# Nanobody edits against a Microviridae nonstructural protein

Target, a nonstructural protein from unclassified Microviridae (possibly a single domain of it): MKTWNVRDQTDTTLATTLARTYKEIEATYKHVRTAATIEDAEFYIDMVFRKKAFANDIEMEQIRRRINNGEEE

Starting binder, a nanobody (VHH) of 119 residues: QVQLVESGGGLVQAGGTLKLSCAASGSTSIPFYMAWYRQAPGKQRELVASIQRSGSTSYADSVKGRFTISKDNAENTLYLRMNSLKPEDTAVYYCKAEYDDGPFNTEYWGQGTQVTVSS

Structure prediction before any mutation:
Amino acid sequence: MKTWNVRDQTDTTLATTLARTYKEIEATYKHVRTAATIEDAEFYIDMVFRKKAFANDIEMEQIRRRINNGEEE
Amino acid sequence: QVQLVESGGGLVQAGGTLKLSCAASGSTSIPFYMAWYRQAPGKQRELVASIQRSGSTSYADSVKGRFTISKDNAENTLYLRMNSLKPEDTAVYYCKAEYDDGPFNTEYWGQGTQVTVSS
Repeated sequence: MKTWNVRDQTDTTLATTLARTYKEIEATYKHVRTAATIEDAEFYIDMVFRKKAFANDIEMEQIRRRINNGEEE
Repeated sequence: QVQLVESGGGLVQAGGTLKLSCAASGSTSIPFYMAWYRQAPGKQRELVASIQRSGSTSYADSVKGRFTISKDNAENTLYLRMNSLKPEDTAVYYCKAEYDDGPFNTEYWGQGTQVTVSS
């Protein structure tokens, strides 16, 4: 999945991928809450930020499509 | 693509010791989280012990002081040393590894190894 591009995905794929990304963020927060060291917590916090950035890319594409809806049909 | 293979299970008398191994193959990366789970007949699978990438460990209350989790990153192998075994430790023991594989994490499970503790 090295070159996954939001622009190339169907609306359905964007929605299911976003939902999975939010579930992954929640699961990663569990690791943050149970981390015994600052090093482990920082690792998981970085993972959360990367997943949130990915979710944001999907949301921005969904917004772009909504705004440009009639023009793409 | 990652395969986890447990070994070291068997039949042991109460008070005995066993050492479980879980060999990982098929990946060049190091998992960020590894754990042992167990499942007794008719029960839900439960977390026994875990180890983080940093080496930090955590244990279920029922095994604290008796079980020790460790890993060897050079051999890609996870261990569980079980001392002072009790009949209630009887279960299938499963190895789990979690990897950071891009936007999504990937988890793998071993096939399990049976541990039976007789009274």

The site is mostly helical. The binder's CDR1 lies against target His31, Phe43, Tyr44 and Met47, and CDR2 meets target Asp40 and Tyr44. CDR3 reaches the target's N-terminus, the stretch from Thr17 to His31, and the stretch from Met47 to Phe54. Numbering runs sequentially along each chain and follows no antibody scheme.

All structures and binding effects here are model predictions, not experimental findings. Each round edits the best binder so far, called the template, and is compared with it.

## 1. p.Phe32Tyr

The predicted outcome of p.Phe32Tyr is a gain in binding to the target. Like phenylalanine, the tyrosine in CDR1 rests against target Phe43, Tyr44 and Met47, and its hydroxyl finds no evident partner. Elsewhere, binder Asn105 gains a backbone hydrogen bond to target Arg20, while binder Phe104 loses touch with target Thr21 and Glu24. These shifts do not clearly explain the gain. Tyr32 enters the template.

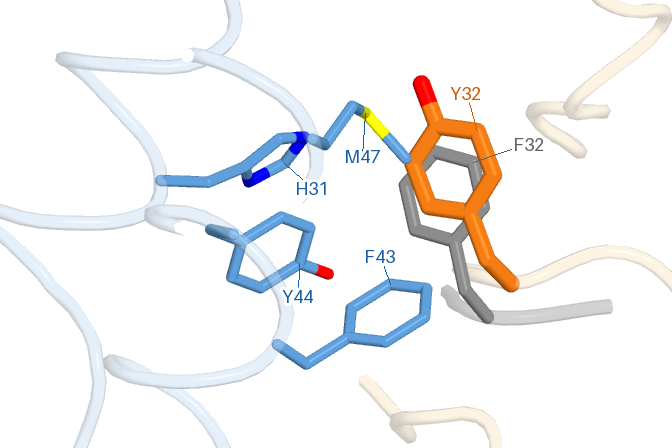
The p.Phe32Tyr edit, old side chain in gray and new in orange, with target His31, Phe43, Tyr44 and Met47 in blue. Dashes in these pictures mark polar contacts in a single prediction; some don't hold up in repeat predictions, and the text doesn't count them.

## 2. p.Ser56Tyr

In the binder's CDR2, p.Ser56Tyr is expected to lower affinity for the target. Serine hydrogen-bonds to target Asp40, whereas tyrosine gives up that bond and lies against the target loop at Ala36 and Thr37. A small side chain may simply fit this spot better than a ring. The template keeps Ser56.

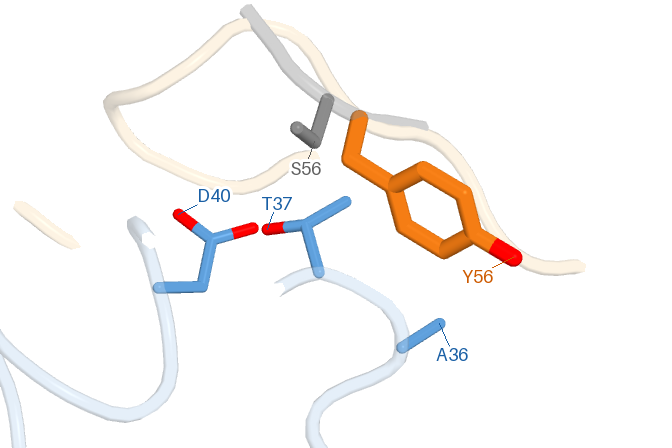
The p.Ser56Tyr edit with target Ala36, Thr37 and Asp40.

## 3. p.Gln52Glu

The p.Gln52Glu variant is predicted to gain affinity. Both side chains at this CDR2 position pack against target Asp40 and Tyr44 and hydrogen-bond to Tyr44. Glutamate also brings a negative charge close to Asp40, which would normally be unfavorable. One possible reading is that a carboxylate accepts the tyrosine's hydrogen bond well enough to outweigh the repulsion. Glu52 is carried forward.

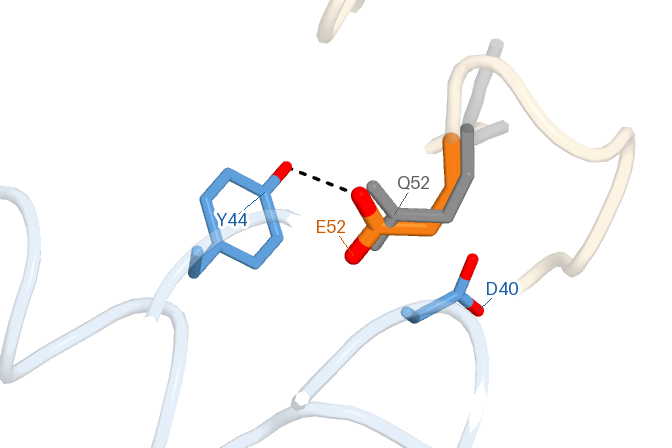
The p.Gln52Glu edit with target Asp40 and Tyr44.

## 4. p.Ser54Tyr/p.Asn105Gln

The computed outcome of p.Ser54Tyr/p.Asn105Gln is a large loss of binding. In CDR2, Tyr54 trades serine's side-chain hydrogen bond to target Asp40 for a backbone one and packs against target Glu39, Asp40 and Phe43. In CDR3, Gln105 retains the backbone bonds to target Arg20 and Glu24 and adds packing with Met47 and Lys51, but its hydrogen bond moves from Lys51 to Thr28. The displaced polar bonds may matter more than the added surface, though neither edit can be blamed alone. Both are dropped.

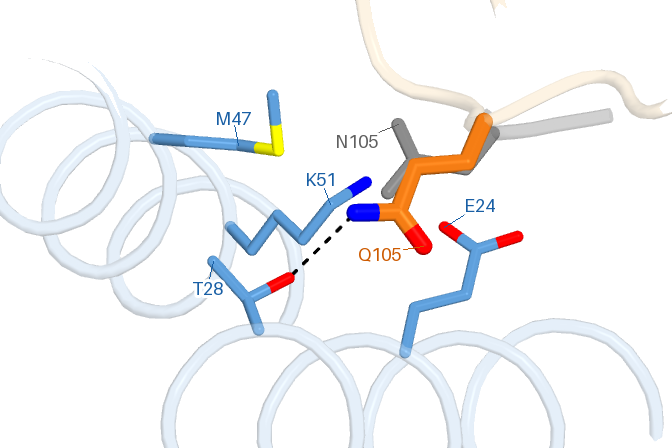
The p.Asn105Gln edit with target Glu24, Thr28, Met47 and Lys51.

## 5. p.Tyr33Asp

In CDR1, p.Tyr33Asp is expected to lower affinity sharply. The tyrosine ring lies against target His31, while the short aspartate makes no lasting contact. Binder Glu98 also loses its hydrogen bond to His31, and binder Glu52 loses its packing with target Asp40 and its bond to Tyr44. This suggests that the ring supports the surrounding polar contacts as well as making its own. Tyr33 stays.

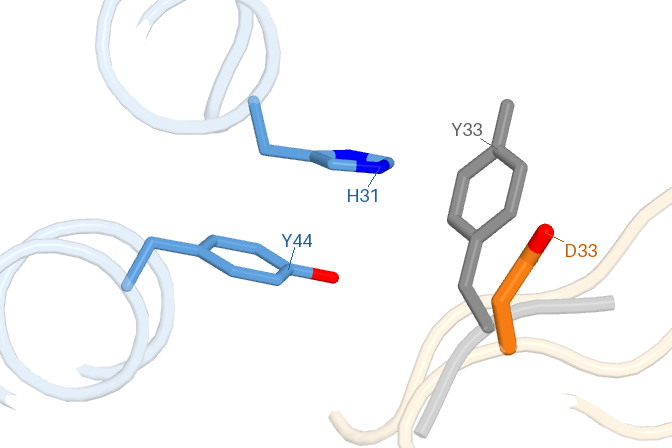
The p.Tyr33Asp edit with target His31 and Tyr44.

## 6. p.Glu52Asn

The p.Glu52Asn variant loses much of its predicted affinity. Asparagine removes the like-charge pairing with target Asp40 and hydrogen-bonds to it instead, but gives up the bond to target Tyr44 and the packing against both residues. It is a carbon shorter than glutamate or glutamine, so reaching Tyr44 appears to matter more than relieving the repulsion. The template retains Glu52.

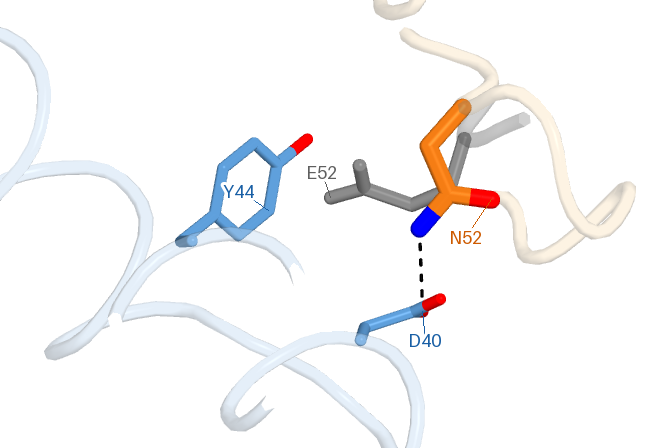
The p.Glu52Asn edit with target Asp40 and Tyr44.

## 7. p.Tyr32Met/p.Pro103Gln

The modelled outcome of p.Tyr32Met/p.Pro103Gln is a large drop in binding. Met32 still touches target Phe43 and Met47 but no longer Tyr44. In CDR3, Gln103 keeps proline's contact with target Phe54 and its backbone bond to Lys51, and reaches target Trp4, which binder Phe104 stops touching. Losing a ring at 32 and placing a polar amide among aromatics could each be costly, and the pair does not separate them. Neither is kept.

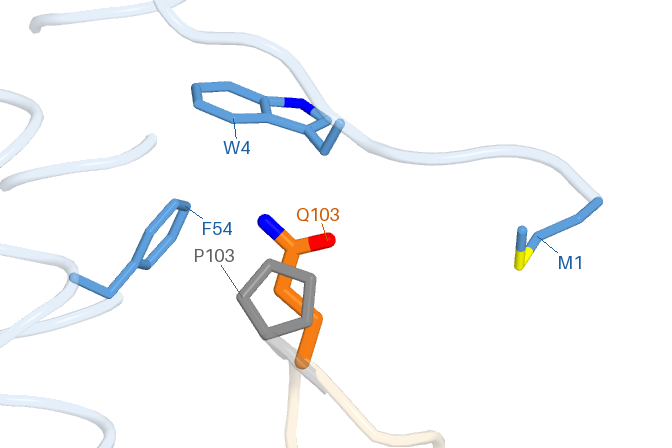
The p.Pro103Gln edit with target Met1, Trp4 and Phe54.

## 8. p.Glu52Leu

In the binder, p.Glu52Leu is expected to reduce affinity greatly. The variant has no reliable modelled pose, so its contacts cannot be described. Leucine cannot form the hydrogen bond that glutamate and glutamine make to target Tyr44, consistent with this position needing both reach and a polar tip. The template is unchanged.

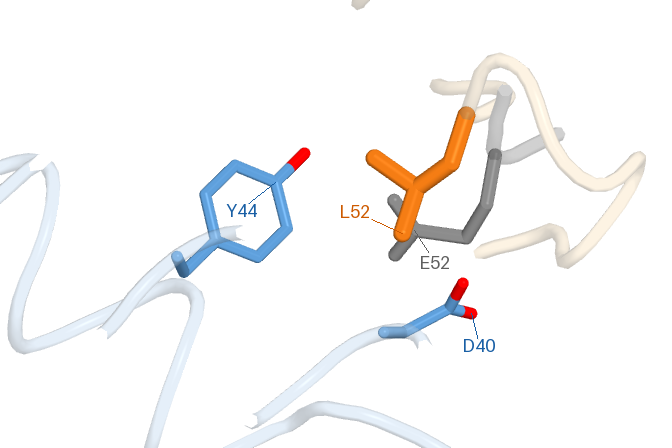
The p.Glu52Leu edit with target Asp40 and Tyr44.

## 9. p.Tyr32Ser/p.Tyr33Pro

The p.Tyr32Ser/p.Tyr33Pro variant is predicted to lose a great deal of affinity. It cannot be placed on the target with confidence. The edits remove the CDR1 ring that covers target Phe43, Tyr44 and Met47 along with the ring that meets His31, and proline may also distort the backbone. Their separate effects are unknown, and both tyrosines stay.

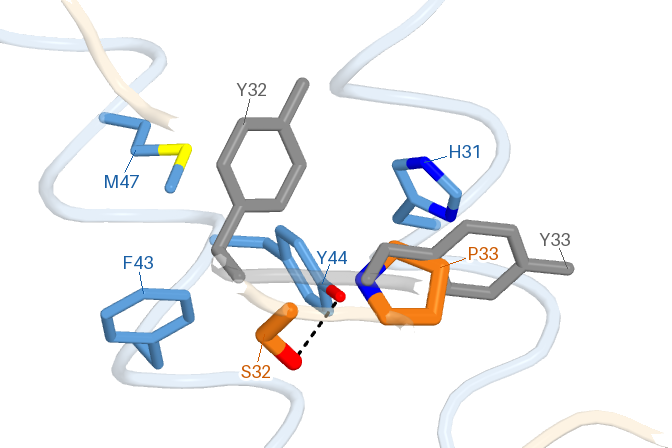
The p.Tyr32Ser/p.Tyr33Pro edits with target His31, Phe43, Tyr44 and Met47.

## 10. p.Ser54Tyr/p.Pro103Trp

The predicted outcome of p.Ser54Tyr/p.Pro103Trp is a loss of binding. Tyr54 again replaces serine's side-chain bond to target Asp40 with a backbone bond and packing around it. Trp103 keeps the contact with target Phe54, spreads across Met1 to Trp4 and hydrogen-bonds to the Lys2 backbone, but loses the backbone bond to Lys51. Binder Ser56 gains a bond to target Thr37.

Added contact again fails to help. Tyr54 is common to this pair and that of round 4, which makes it suspect without isolating it. Both edits are discarded.

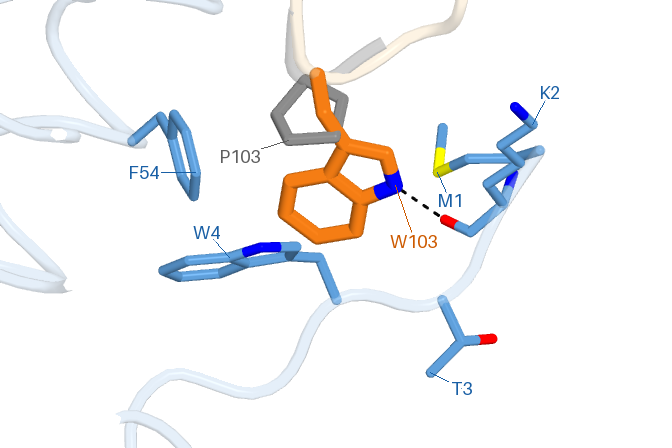
The p.Pro103Trp edit with target Met1, Lys2, Thr3, Trp4 and Phe54.

## 11. p.Gly102Met/p.Pro103Tyr

In CDR3, p.Gly102Met/p.Pro103Tyr is expected to leave affinity about where it was. Met102 touches target Met1, where glycine had no stable contact. Tyr103 extends proline's packing from target Phe54 to Thr3 and Trp4 but lacks the backbone bond to Lys51. The loop tip seems able to hold larger residues, perhaps with new packing offsetting the lost bond. The template stays as it is.

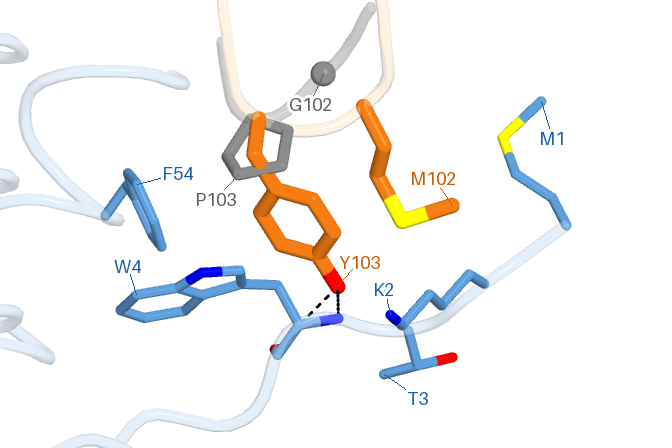
The p.Gly102Met/p.Pro103Tyr edits with target Met1, Lys2, Thr3, Trp4 and Phe54.

## 12. p.Ser56Asn

The p.Ser56Asn variant suffers a large loss of computed affinity. Asparagine preserves serine's hydrogen bond to target Asp40 and adds a bond to Thr37, so the contacts do not explain the result. Since tyrosine also fares worse here, a bond to Asp40 is apparently not enough, and serine's small size may matter. Ser56 remains.

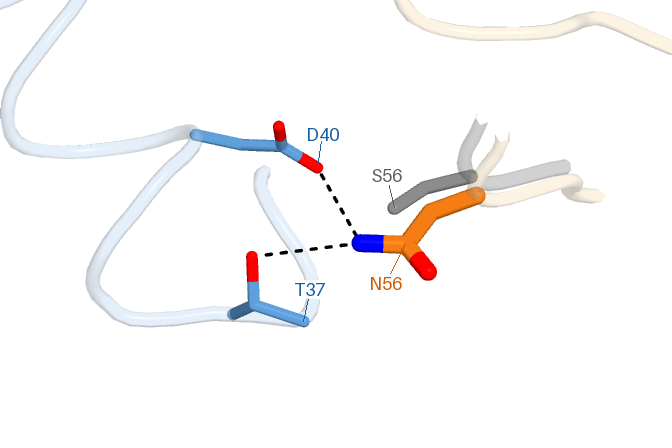
The p.Ser56Asn edit with target Thr37 and Asp40.

## 13. p.Arg53Pro/p.Pro103Ile

The modelled outcome of p.Arg53Pro/p.Pro103Ile is a gain in binding. In CDR2, arginine touched only target Phe43, whereas Pro53 fits against Asp40, Phe43 and Tyr44. Binder Ser54 gains a backbone bond to Asp40, and binder Glu52 stops packing against Tyr44. In CDR3, Ile103 adds target Met1 and Trp4 to the Phe54 contact while preserving the backbone bond to Lys51.

Proline may steady CDR2, and isoleucine may suit the nonpolar patch without displacing the backbone. The credit cannot be divided between them, and both enter the template.

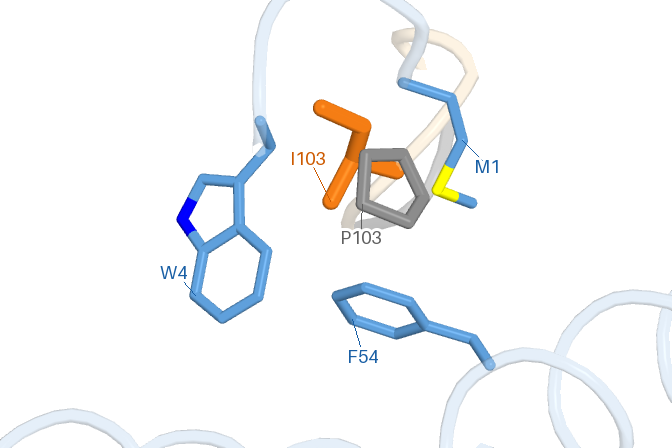
The p.Pro103Ile edit with target Met1, Trp4 and Phe54.

## 14. p.Phe104Glu

In CDR3, p.Phe104Glu is expected to lower affinity steeply. The template's phenylalanine rests against target Thr17 and Arg20, while the variant yields no trustworthy pose. Although glutamate could in principle pair with Arg20, the result suggests that this spot needs a broad nonpolar surface, and nearby target Glu24 might repel an acid. Phe104 is retained.

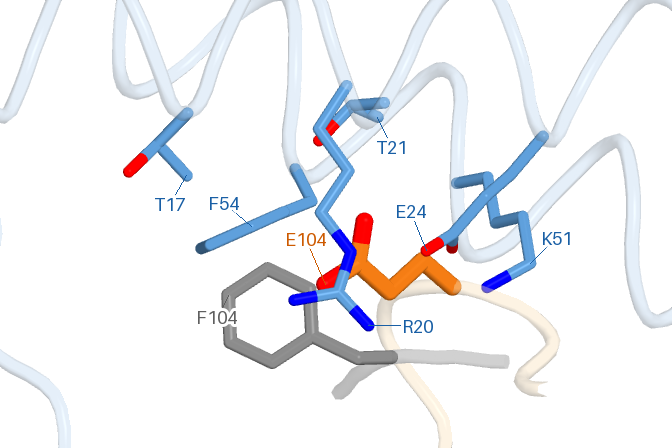
The p.Phe104Glu variant laid onto the earlier design's pose, with target Thr17, Arg20, Thr21, Glu24, Lys51 and Phe54.

## 15. p.Tyr33Trp

The p.Tyr33Trp variant is predicted to keep about the same affinity. Tryptophan lies against target His31 as tyrosine does, and binder Glu52 gains a hydrogen bond to the backbone of target Ala36. Set beside the aspartate result, this suggests that an aromatic face matters more than the particular ring. With no clear gain, the template keeps Tyr33.

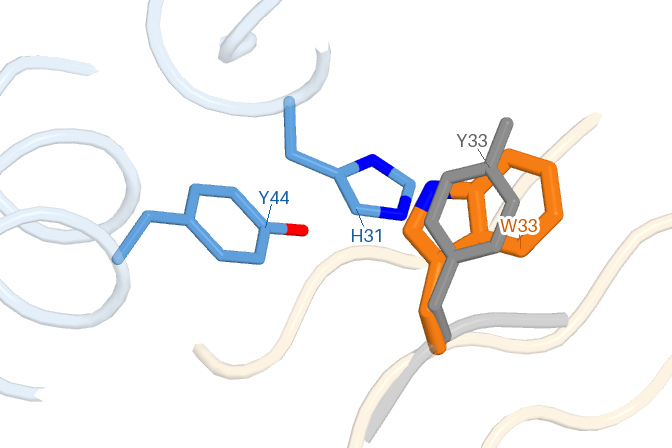
The p.Tyr33Trp edit with target His31 and Tyr44.

## 16. p.Tyr33Ile/p.Asn105Lys

The computed outcome of p.Tyr33Ile/p.Asn105Lys is a severe loss of binding. No dependable pose emerges. Isoleucine removes the ring facing target His31. Lysine replaces an asparagine that hydrogen-bonds to target Lys51 and could bring two positive charges together. Either change might be responsible, and neither is carried forward.

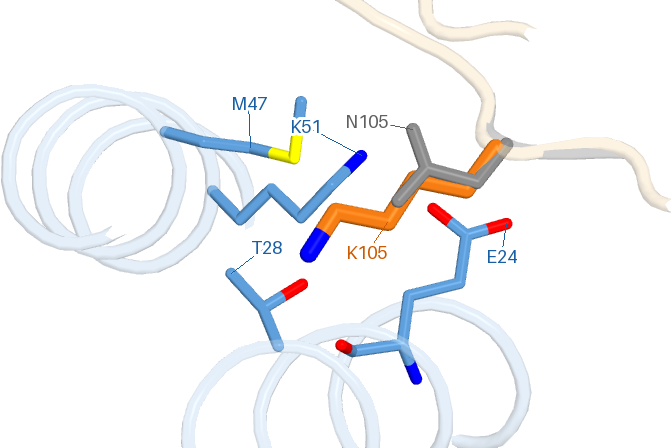
The p.Asn105Lys edit, with the variant laid onto the earlier design's pose, beside target Glu24, Thr28, Met47 and Lys51.

## 17. p.Tyr33Lys/p.Thr57Leu

In the binder, p.Tyr33Lys/p.Thr57Leu is expected to lower affinity substantially. Lys33 only grazes target His31 and Tyr44, in place of tyrosine's packing against His31. In CDR2, Thr57 just brushed target Ala36, and Leu57 makes no persistent contact. The missing ring is the likelier cause, given the other variants at 33, but an effect of leucine cannot be excluded. The template is unchanged.

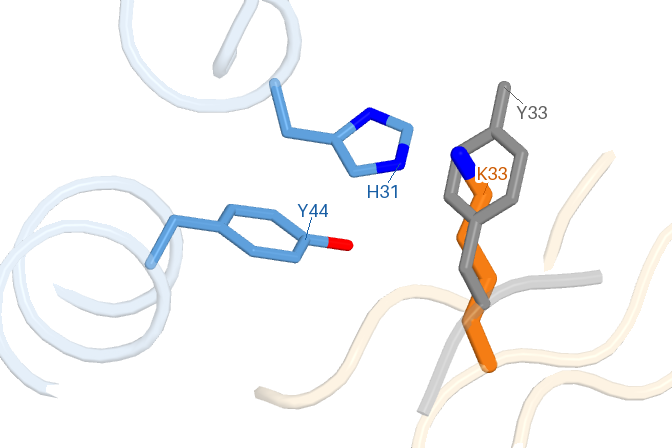
The p.Tyr33Lys edit with target His31 and Tyr44.

## Final design

The best design is the template from round 13, carrying p.Phe32Tyr/p.Gln52Glu/p.Arg53Pro/p.Pro103Ile. It is predicted to bind far better than the starting nanobody, and its interface is modelled with confidence.

Final binder: QVQLVESGGGLVQAGGTLKLSCAASGSTSIPYYMAWYRQAPGKQRELVASIEPSGSTSYADSVKGRFTISKDNAENTLYLRMNSLKPEDTAVYYCKAEYDDGIFNTEYWGQGTQVTVSS

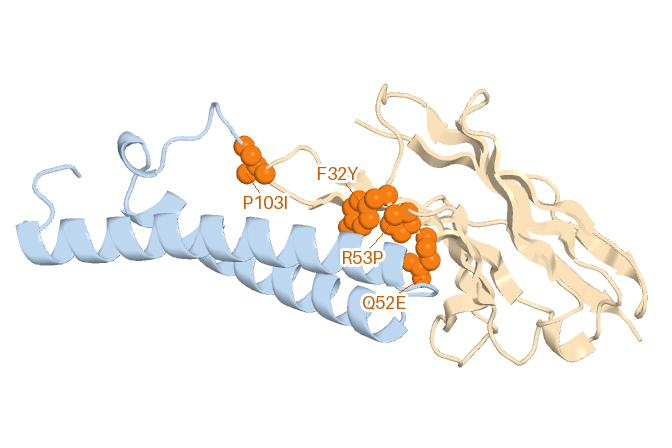
The whole final complex, with the target in pale blue, the binder in pale orange and side chains that differ from the start as orange spheres.

## What the target wants from a binder

In CDR1, the predictions favor two aromatic residues: tyrosine at 32 against target Phe43, Tyr44 and Met47, and tyrosine or tryptophan at 33 against target His31.

In CDR2, they favor a polar side chain at 52 long enough to hydrogen-bond to target Tyr44, with glutamate preferred despite nearby Asp40. Small residues seem to suit the rest of this loop: proline at 53 and serine at 54 and 56.

In CDR3, they favor isoleucine at 103 against target Met1, Trp4 and Phe54, although its benefit is seen only together with Pro53. Phenylalanine at 104 covers target Thr17 and Arg20, and asparagine at 105 bonds to target Arg20, Glu24 and Lys51. Binder Glu98 hydrogen-bonds to target His31 and binder Asp100 forms a salt bridge with target Arg50, but neither position is varied.

The predictions disfavor aspartate at 33, asparagine or leucine at 52, tyrosine or asparagine at 56, and glutamate at 104. Evidence from paired edits alone also argues against other nonaromatic residues at 32 and 33, tyrosine at 54, and longer side chains at 105. Extra contacts are a poor guide on this target, and the favored designs add packing while keeping the hydrogen bonds to its Asp40, Tyr44 and Lys51.